Antibody variants against an HPt domain-containing protein

The target is an HPt domain-containing protein from Bacteroidota, possibly just one domain of it: MSEKKYTSLTYLKEITGGEDEILKEFITMFFEQLPEFKDGLHEHLNAKRYKELGELAHKAKSSVMTFGMEDLGWKLKELQLKTQKLEDIDSYPDYVSEFDLVISHAERELQEEMDKLK

The starting antibody Fv, with each chain numbered sequentially: VH: EVQLVESGGGLVQPGGSLRLSCAASGFDLDFSFTNWVRQAPGKGLEWVGEIFYNDFVKTTHYAESVKGRFTISRDDSKNSLYLQMNSLKTEDTAVYYCARIPPAGVKYYRPEKREAPWGQGTTVTVSS VL: DIVMTQTPLSLSVTPGQPASISCKSSQSLLFEEGITLLNWVLQKPGQSPQRLIYEVSNRDSGVPDRFSGSGSGTDFTLKISRVEAEDVGVYYCMQTLKGTTFGQGTKLEIK

The two are predicted to dock like this:
Amino acid sequence: MSEKKYTSLTYLKEITGGEDEILKEFITMFFEQLPEFKDGLHEHLNAKRYKELGELAHKAKSSVMTFGMEDLGWKLKELQLKTQKLEDIDSYPDYVSEFDLVISHAERELQEEMDKLK
Amino acid sequence: EVQLVESGGGLVQPGGSLRLSCAASGFDLDFSFTNWVRQAPGKGLEWVGEIFYNDFVKTTHYAESVKGRFTISRDDSKNSLYLQMNSLKTEDTAVYYCARIPPAGVKYYRPEKREAPWGQGTTVTVSS
Amino acid sequence: DIVMTQTPLSLSVTPGQPASISCKSSQSLLFEEGITLLNWVLQKPGQSPQRLIYEVSNRDSGVPDRFSGSGSGTDFTLKISRVEAEDVGVYYCMQTLKGTTFGQGTKLEIK
Repeated sequence: MSEKKYTSLTYLKEITGGEDEILKEFITMFFEQLPEFKDGLHEHLNAKRYKELGELAHKAKSSVMTFGMEDLGWKLKELQLKTQKLEDIDSYPDYVSEFDLVISHAERELQEEMDKLK
Repeated sequence: EVQLVESGGGLVQPGGSLRLSCAASGFDLDFSFTNWVRQAPGKGLEWVGEIFYNDFVKTTHYAESVKGRFTISRDDSKNSLYLQMNSLKTEDTAVYYCARIPPAGVKYYRPEKREAPWGQGTTVTVSS
Repeated sequence: DIVMTQTPLSLSVTPGQPASISCKSSQSLLFEEGITLLNWVLQKPGQSPQRLIYEVSNRDSGVPDRFSGSGSGTDFTLKISRVEAEDVGVYYCMQTLKGTTFGQGTKLEIK
């Protein structure tokens, strides 16, 4: 059974013109950012640095939405807004857990797309 | 309520400069192609240029007739778009509109992402 | 540069009658499977332009169902099944595949 698809290159192709070399460059940039997001979201959450958590969520939103992860992007926006008001703090771990889950799928999908590009 | 409002139009001599502003309300400029389009008196619509900008990627593109003379920029803290016009010519005389062009495949996005507002326009007159 | 050519440039229509506007592009507007970047814009007298139809056939919110778009590749059509007085203005086709290019406009008037 095929897994659900989480990513799309359609948006990036429109923004950049869609040449393979440029697409590979942006996918590589995204992969290079992922440790910052993965480690940073958990670190700020665990240290209760909620302002920094929200700022990092905002940065991650731009990256994930560029690769078609719109639902995750909306979730990251929700987290950012909640952290600005310190609302629903008990929910913050769920946002970070969902980020981890979606990104694990996105990494695999984008690596497959990268392997198709020349 | 999604809205774009242009300002900064006026009378300027050939060779002069002018800066137009476009303020967005009811939506963020993130993930939007935001465009300048102009209409000379009695003429049709002519695209001037576009900007796409987020924290990950930024692109700008310009019509050949303005390339090198016009620059589009954004200030996300003010949710605003700007058109810096230098070396103005009489043929640049027009009403200037800003407009949102949603990304390709927009029918698969949420309905609020499909909106394509146009501003009311601001008039630029380049005359000796 | 993608050139957009509209025909006719002017229409005079009796209220209640249909109208049809053709738009041809100098190259295909197909971006990806199922996505063709052709739009229709209306500028009513004294007003700013407003989008009517996006991606060939999708009506924007508030656009009456008497407006329909069709076409593919390089050939596109806007139809109004029954023209009403409020439909007067200039209709532009608009491509967004490579930059943005407008047709010359079609002025719709009531007889």

All structures and outcomes here are computed rather than measured, with binding judged by a model's score for the interface.

1. What does heavy-chain V106→F, in CDR-H3, do for the starting design? Predicted affinity rises, and this design becomes the template for further mutations. Valine makes no steady contact, whereas phenylalanine lies against target Y11, so the gain probably comes from a ring large enough to reach that tyrosine. It comes despite two losses: the salt bridge from heavy-chain D28 to target K77, and a backbone hydrogen bond between heavy-chain F31 and target Y11.

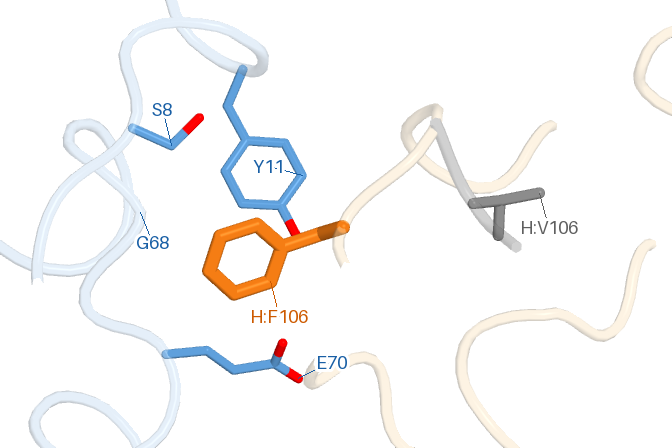
Heavy-chain V106→F is overlaid on the new pose, with the old side chain gray, the new one orange and target S8, Y11, G68 and E70 blue. Only one of the repeated predictions is pictured each time, with dashes for its possible hydrogen bonds; the description keeps to bonds found in a majority of the models.

2. How does heavy-chain K113→I, further along CDR-H3, fare? It ranks about level with the template and is not kept. Lysine rests against target W74, while the shorter isoleucine only grazes it, which suggests that this contact contributes little.

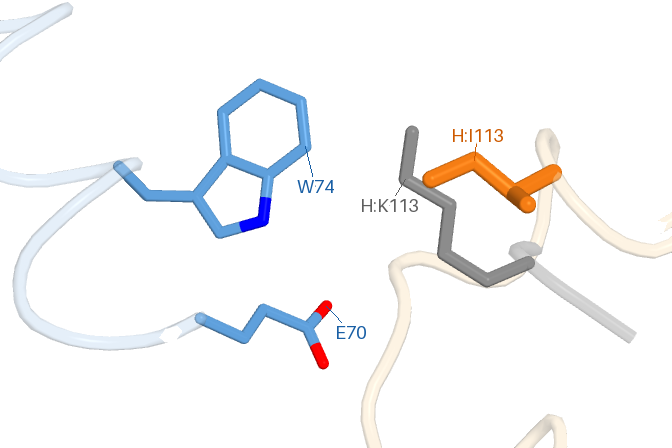
Heavy-chain K113→I is shown with target E70 and W74.

3. What if heavy-chain Y108→L and R110→I, in CDR-H3, are combined with light-chain F31→V, in CDR-L1? The design is inferior by the score, so the template stands. L108 packs against target E70 and makes a backbone hydrogen bond to it, where tyrosine hardly touched. I110 stays against target W74 but cannot form arginine's salt bridge to target D71. Light-chain V31 keeps target T10 and K13 but loses E14, which light-chain L37 now meets. The losses may outweigh the gains, though no single mutation can be blamed.

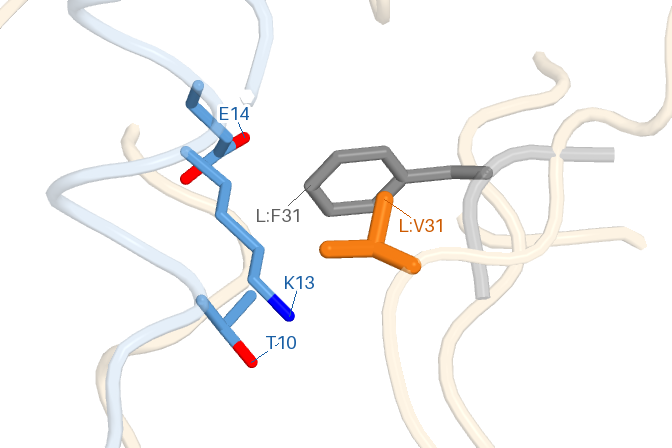
Light-chain F31→V is shown with target T10, K13 and E14.

4. What comes of light-chain F31→M alone? Predicted affinity is essentially unchanged, and the template keeps phenylalanine. The ring covers target T10, K13 and E14, while methionine holds only E14. This position apparently tolerates a flexible hydrophobic side chain in place of an aromatic one.

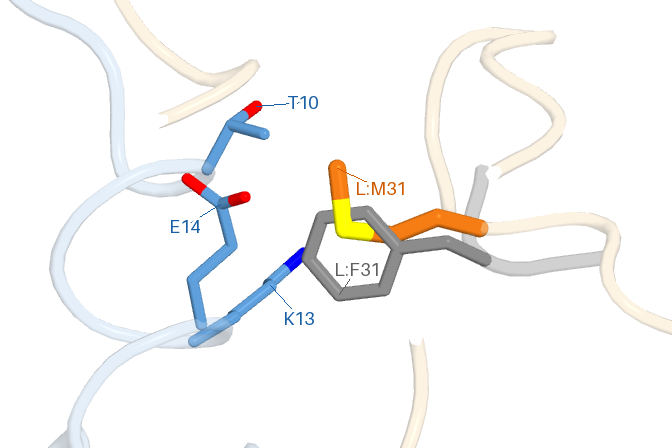
Light-chain F31→M appears beside target T10, K13 and E14.

5. What is the effect of heavy-chain N54→Q, in CDR-H2? By the model, this design is far less likely to bind, and it is dropped. Asparagine sits against target S62 and hydrogen-bonds to T66. With glutamine the complex cannot be placed reliably, so its contacts are unknown. One extra methylene may push the amide beyond its partner in a tight space.

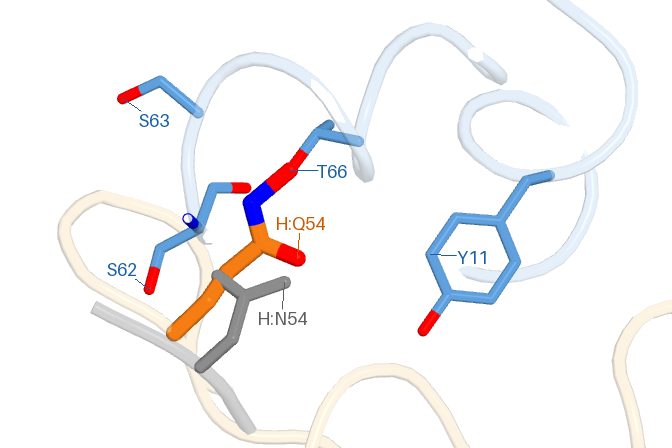
Heavy-chain N54→Q is shown with target Y11, S62, S63 and T66.

6. Where does heavy-chain V57→I, in the same loop, rank? It ranks higher and becomes the template. Both side chains lie against target I15 and F26. With the partners unchanged, the likely explanation is that isoleucine's additional carbon fills this hydrophobic patch more fully.

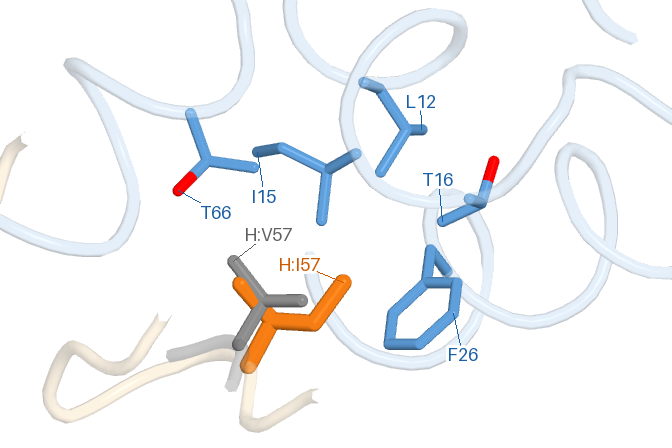
Heavy-chain V57→I is shown among target L12, I15, T16, F26 and T66.

7. How does heavy-chain N54→Q behave with I57 now in the loop? Predicted affinity again falls steeply, and asparagine stays. Its packing on target S62 and hydrogen bond to T66 give way to a pose too uncertain to interpret. The same result on two templates suggests that side-chain length matters here even when the amide is preserved.

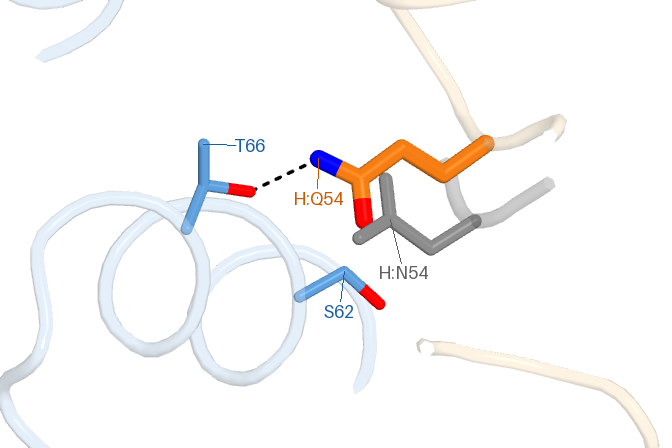
Heavy-chain N54→Q appears beside target S62 and T66.

8. What happens when heavy-chain F56→L and F106→K accompany light-chain F31→L? The design is expected to be a much weaker binder and is set aside. In CDR-H2, F56 nestles among target F26, M29, F30, Q33, S62, S63, T66 and F67, of which leucine retains only M29, T66 and F67. Heavy-chain F106 lies against target Y11, M65 and E70 in this template, whereas lysine just brushes Y11 and E70. Light-chain L31 keeps target K13 and E14 but loses T10. Underfilling the aromatic pocket around F56 is a plausible cause, but all three rings are removed together.

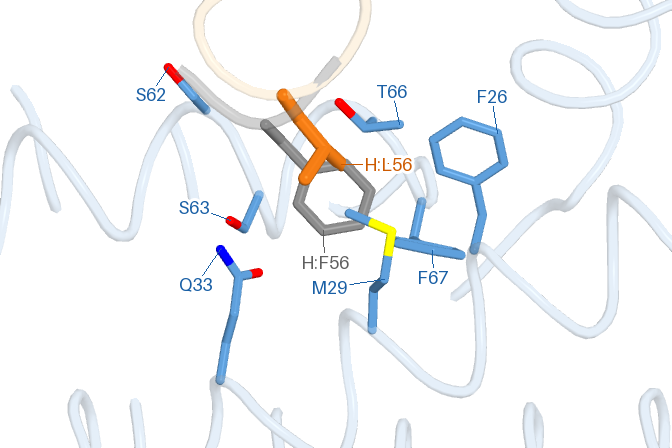
Heavy-chain F56→L is shown with target F26, M29, Q33, S62, S63, T66 and F67.

9. What follows from heavy-chain D30→Y, in CDR-H1? The design ranks far lower, leaving the template unchanged. Aspartate forms a salt bridge with target K61, and tyrosine trades it for a hydrogen bond to target S62. A bulky neutral ring seems to suit the surroundings of that lysine less well than an acid does.

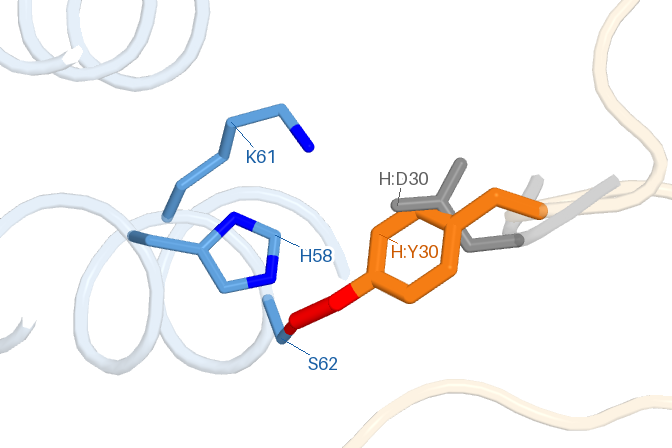
Heavy-chain D30→Y is shown with target H58, K61 and S62.

10. And heavy-chain D55→Q, in CDR-H2? It is greatly inferior by the score and is not carried forward. Aspartate lightly touches target H58, K59 and S62, while glutamine hydrogen-bonds to H58. These contacts do not explain the drop, though losing a negative charge near target K59 may contribute.

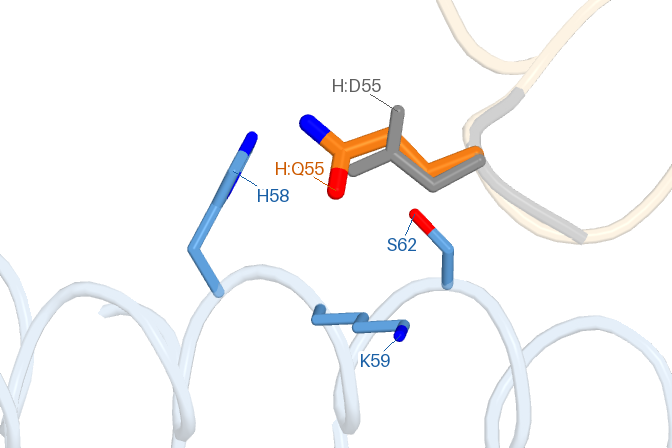
Heavy-chain D55→Q is shown with target H58, K59 and S62.

11. How does the model judge heavy-chain Y109→R, in CDR-H3? It expects a stronger binder, and the mutation joins the template. Tyrosine both packs against target W74 and hydrogen-bonds to it; arginine instead forms a salt bridge with target D71. A positive charge plausibly suits this acidic stretch of the target, which also includes E70.

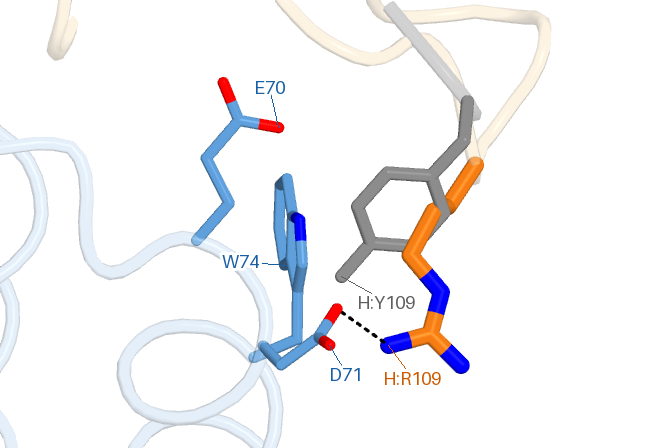
Heavy-chain Y109→R is shown with target E70, D71 and W74.

12. What do heavy-chain F56→M and light-chain F31→D and L37→S do together? Predicted affinity falls sharply, and none is kept. In the template, heavy-chain F56 fills its pocket, light-chain F31 covers target T10, K13 and E14, and light-chain L37, also in CDR-L1, has no stable partner. The model finds no dependable arrangement for the variant. Losing the pocket's ring or placing an acid near target E14 could each be costly, but their effects cannot be separated.

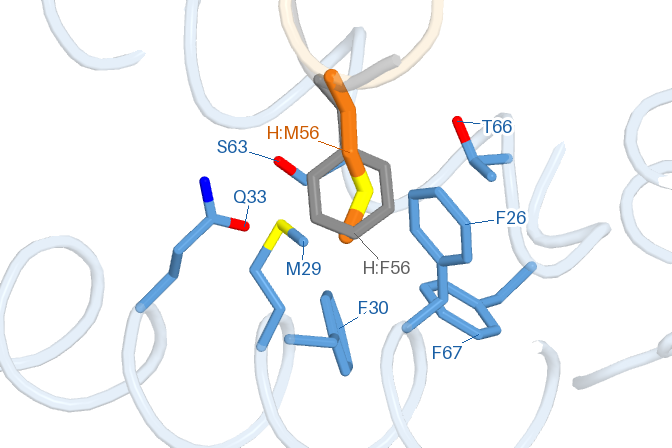
Heavy-chain F56→M is shown with target F26, M29, F30, Q33, S63, T66 and F67.

13. What about heavy-chain D30→E, K58→E and K113→S, one in each heavy-chain CDR? This design is superior by the score, and all three enter the template. Position 30 exchanges its salt bridge to target K61 for glancing contact with H58, K61 and S62. Position 58 has no steady contact before or after, and position 113 gives up a faint touch on target W74. Heavy-chain F31 also loses target T66. The contacts do not account for the gain; a more negative binder might better complement the target's K59 and K61, but that is conjecture.

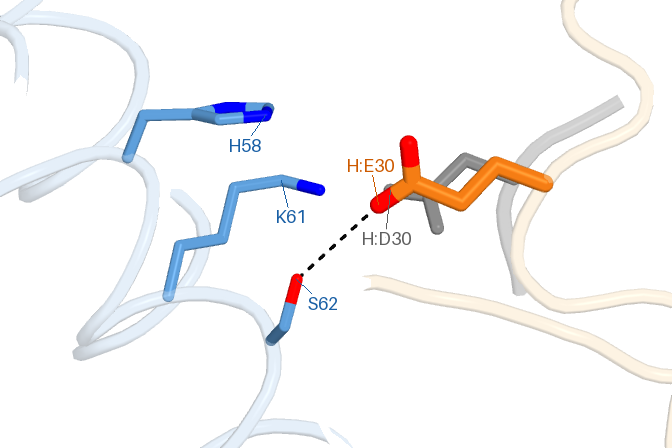
Heavy-chain D30→E is shown with target H58, K61 and S62.

14. How does light-chain D60→A, in CDR-L2, compare with the template? By the model it is about as likely to bind, and aspartate is retained. Neither residue engages the target consistently, which fits the lack of change.

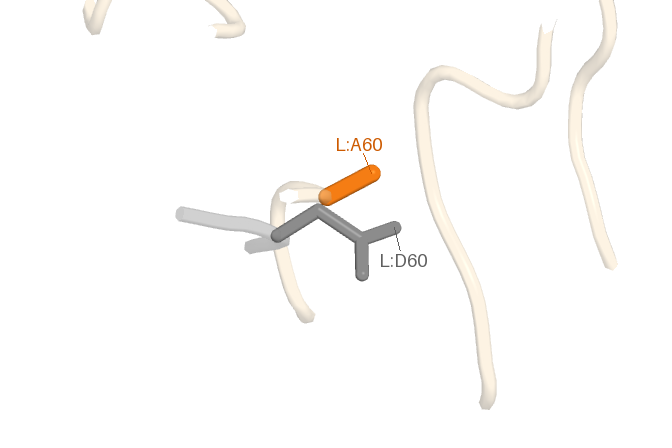
Light-chain D60→A is shown with no target residue near enough to draw.

15. What results from heavy-chain E30→D and F33→H, in CDR-H1, with K107→R in CDR-H3? The design ranks much lower, and the template stands. D30 regains the salt bridge to target K61, and R107 makes a backbone hydrogen bond to target E70, which lysine scarcely reached. H33, however, only skims target E14 and I15, where phenylalanine packed. Elsewhere, heavy-chain F31 gains target S62, heavy-chain F52 gains target Y11, and heavy-chain G105 adds a backbone hydrogen bond to target E14. Heavy-chain N54 loses its hydrogen bond to the backbone of target S62, and heavy-chain T59 leaves target I15. Poorer hydrophobic cover of I15 may outweigh the additions, although F33→H is never tested alone.

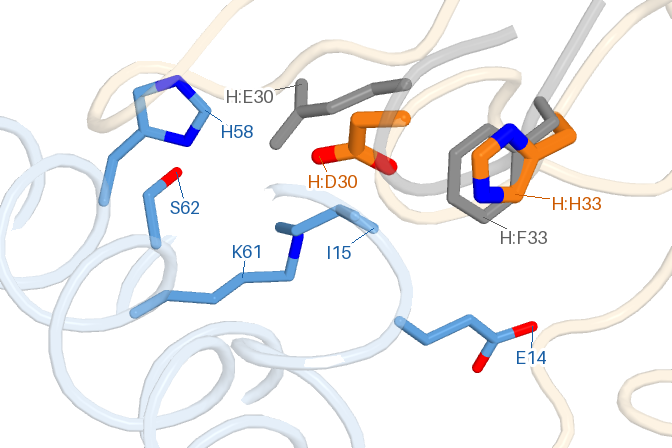
Heavy-chain F33→H and E30→D are shown with target E14, I15, H58, K61 and S62.

Design 13 is the best overall and ranks far higher than the start, with a confidently predicted interface. It carries heavy-chain D30→E, V57→I, K58→E, V106→F, Y109→R and K113→S.

Its sequence is: VH: EVQLVESGGGLVQPGGSLRLSCAASGFDLEFSFTNWVRQAPGKGLEWVGEIFYNDFIETTHYAESVKGRFTISRDDSKNSLYLQMNSLKTEDTAVYYCARIPPAGFKYRRPESREAPWGQGTTVTVSS VL: DIVMTQTPLSLSVTPGQPASISCKSSQSLLFEEGITLLNWVLQKPGQSPQRLIYEVSNRDSGVPDRFSGSGSGTDFTLKISRVEAEDVGVYYCMQTLKGTTFGQGTKLEIK

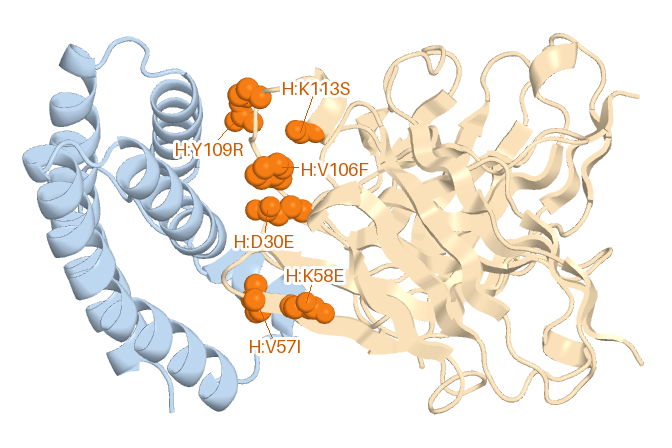
The whole final complex is shown with the target pale blue, the binder pale orange and the side chains that differ from the start as orange spheres.

What, then, does this target want from a binder? The predictions favor hydrophobic side chains fitted closely against its helices. Heavy-chain F56 occupies the pocket lined by target F26, M29, F30 and F67, and isoleucine is preferred to valine at heavy-chain 57, against target I15 and F26. Heavy-chain F33, F52 and T59 also cover I15, while heavy-chain F31, P103 and F106 surround target Y11. Light-chain 31 accepts phenylalanine or methionine, next to light-chain E32, which bonds to target T10 and K13.

Among polar residues, the predictions favor the short amide of heavy-chain N54, hydrogen-bonded to target S62 and T66, and acids at heavy-chain 30 and 55, near target H58, K59 and K61. Arginine is preferred to tyrosine at heavy-chain 109, although its salt bridge does not persist in the final model, where neighboring R110 rests on target W74.

They argue against glutamine at heavy-chain 54 or 55 and tyrosine at heavy-chain 30. Replacing the rings at heavy-chain 33 and 56 also looks risky, though that evidence comes only from combined mutations. A new hydrogen bond is not enough by itself, since several designs gain one while their predicted affinity falls.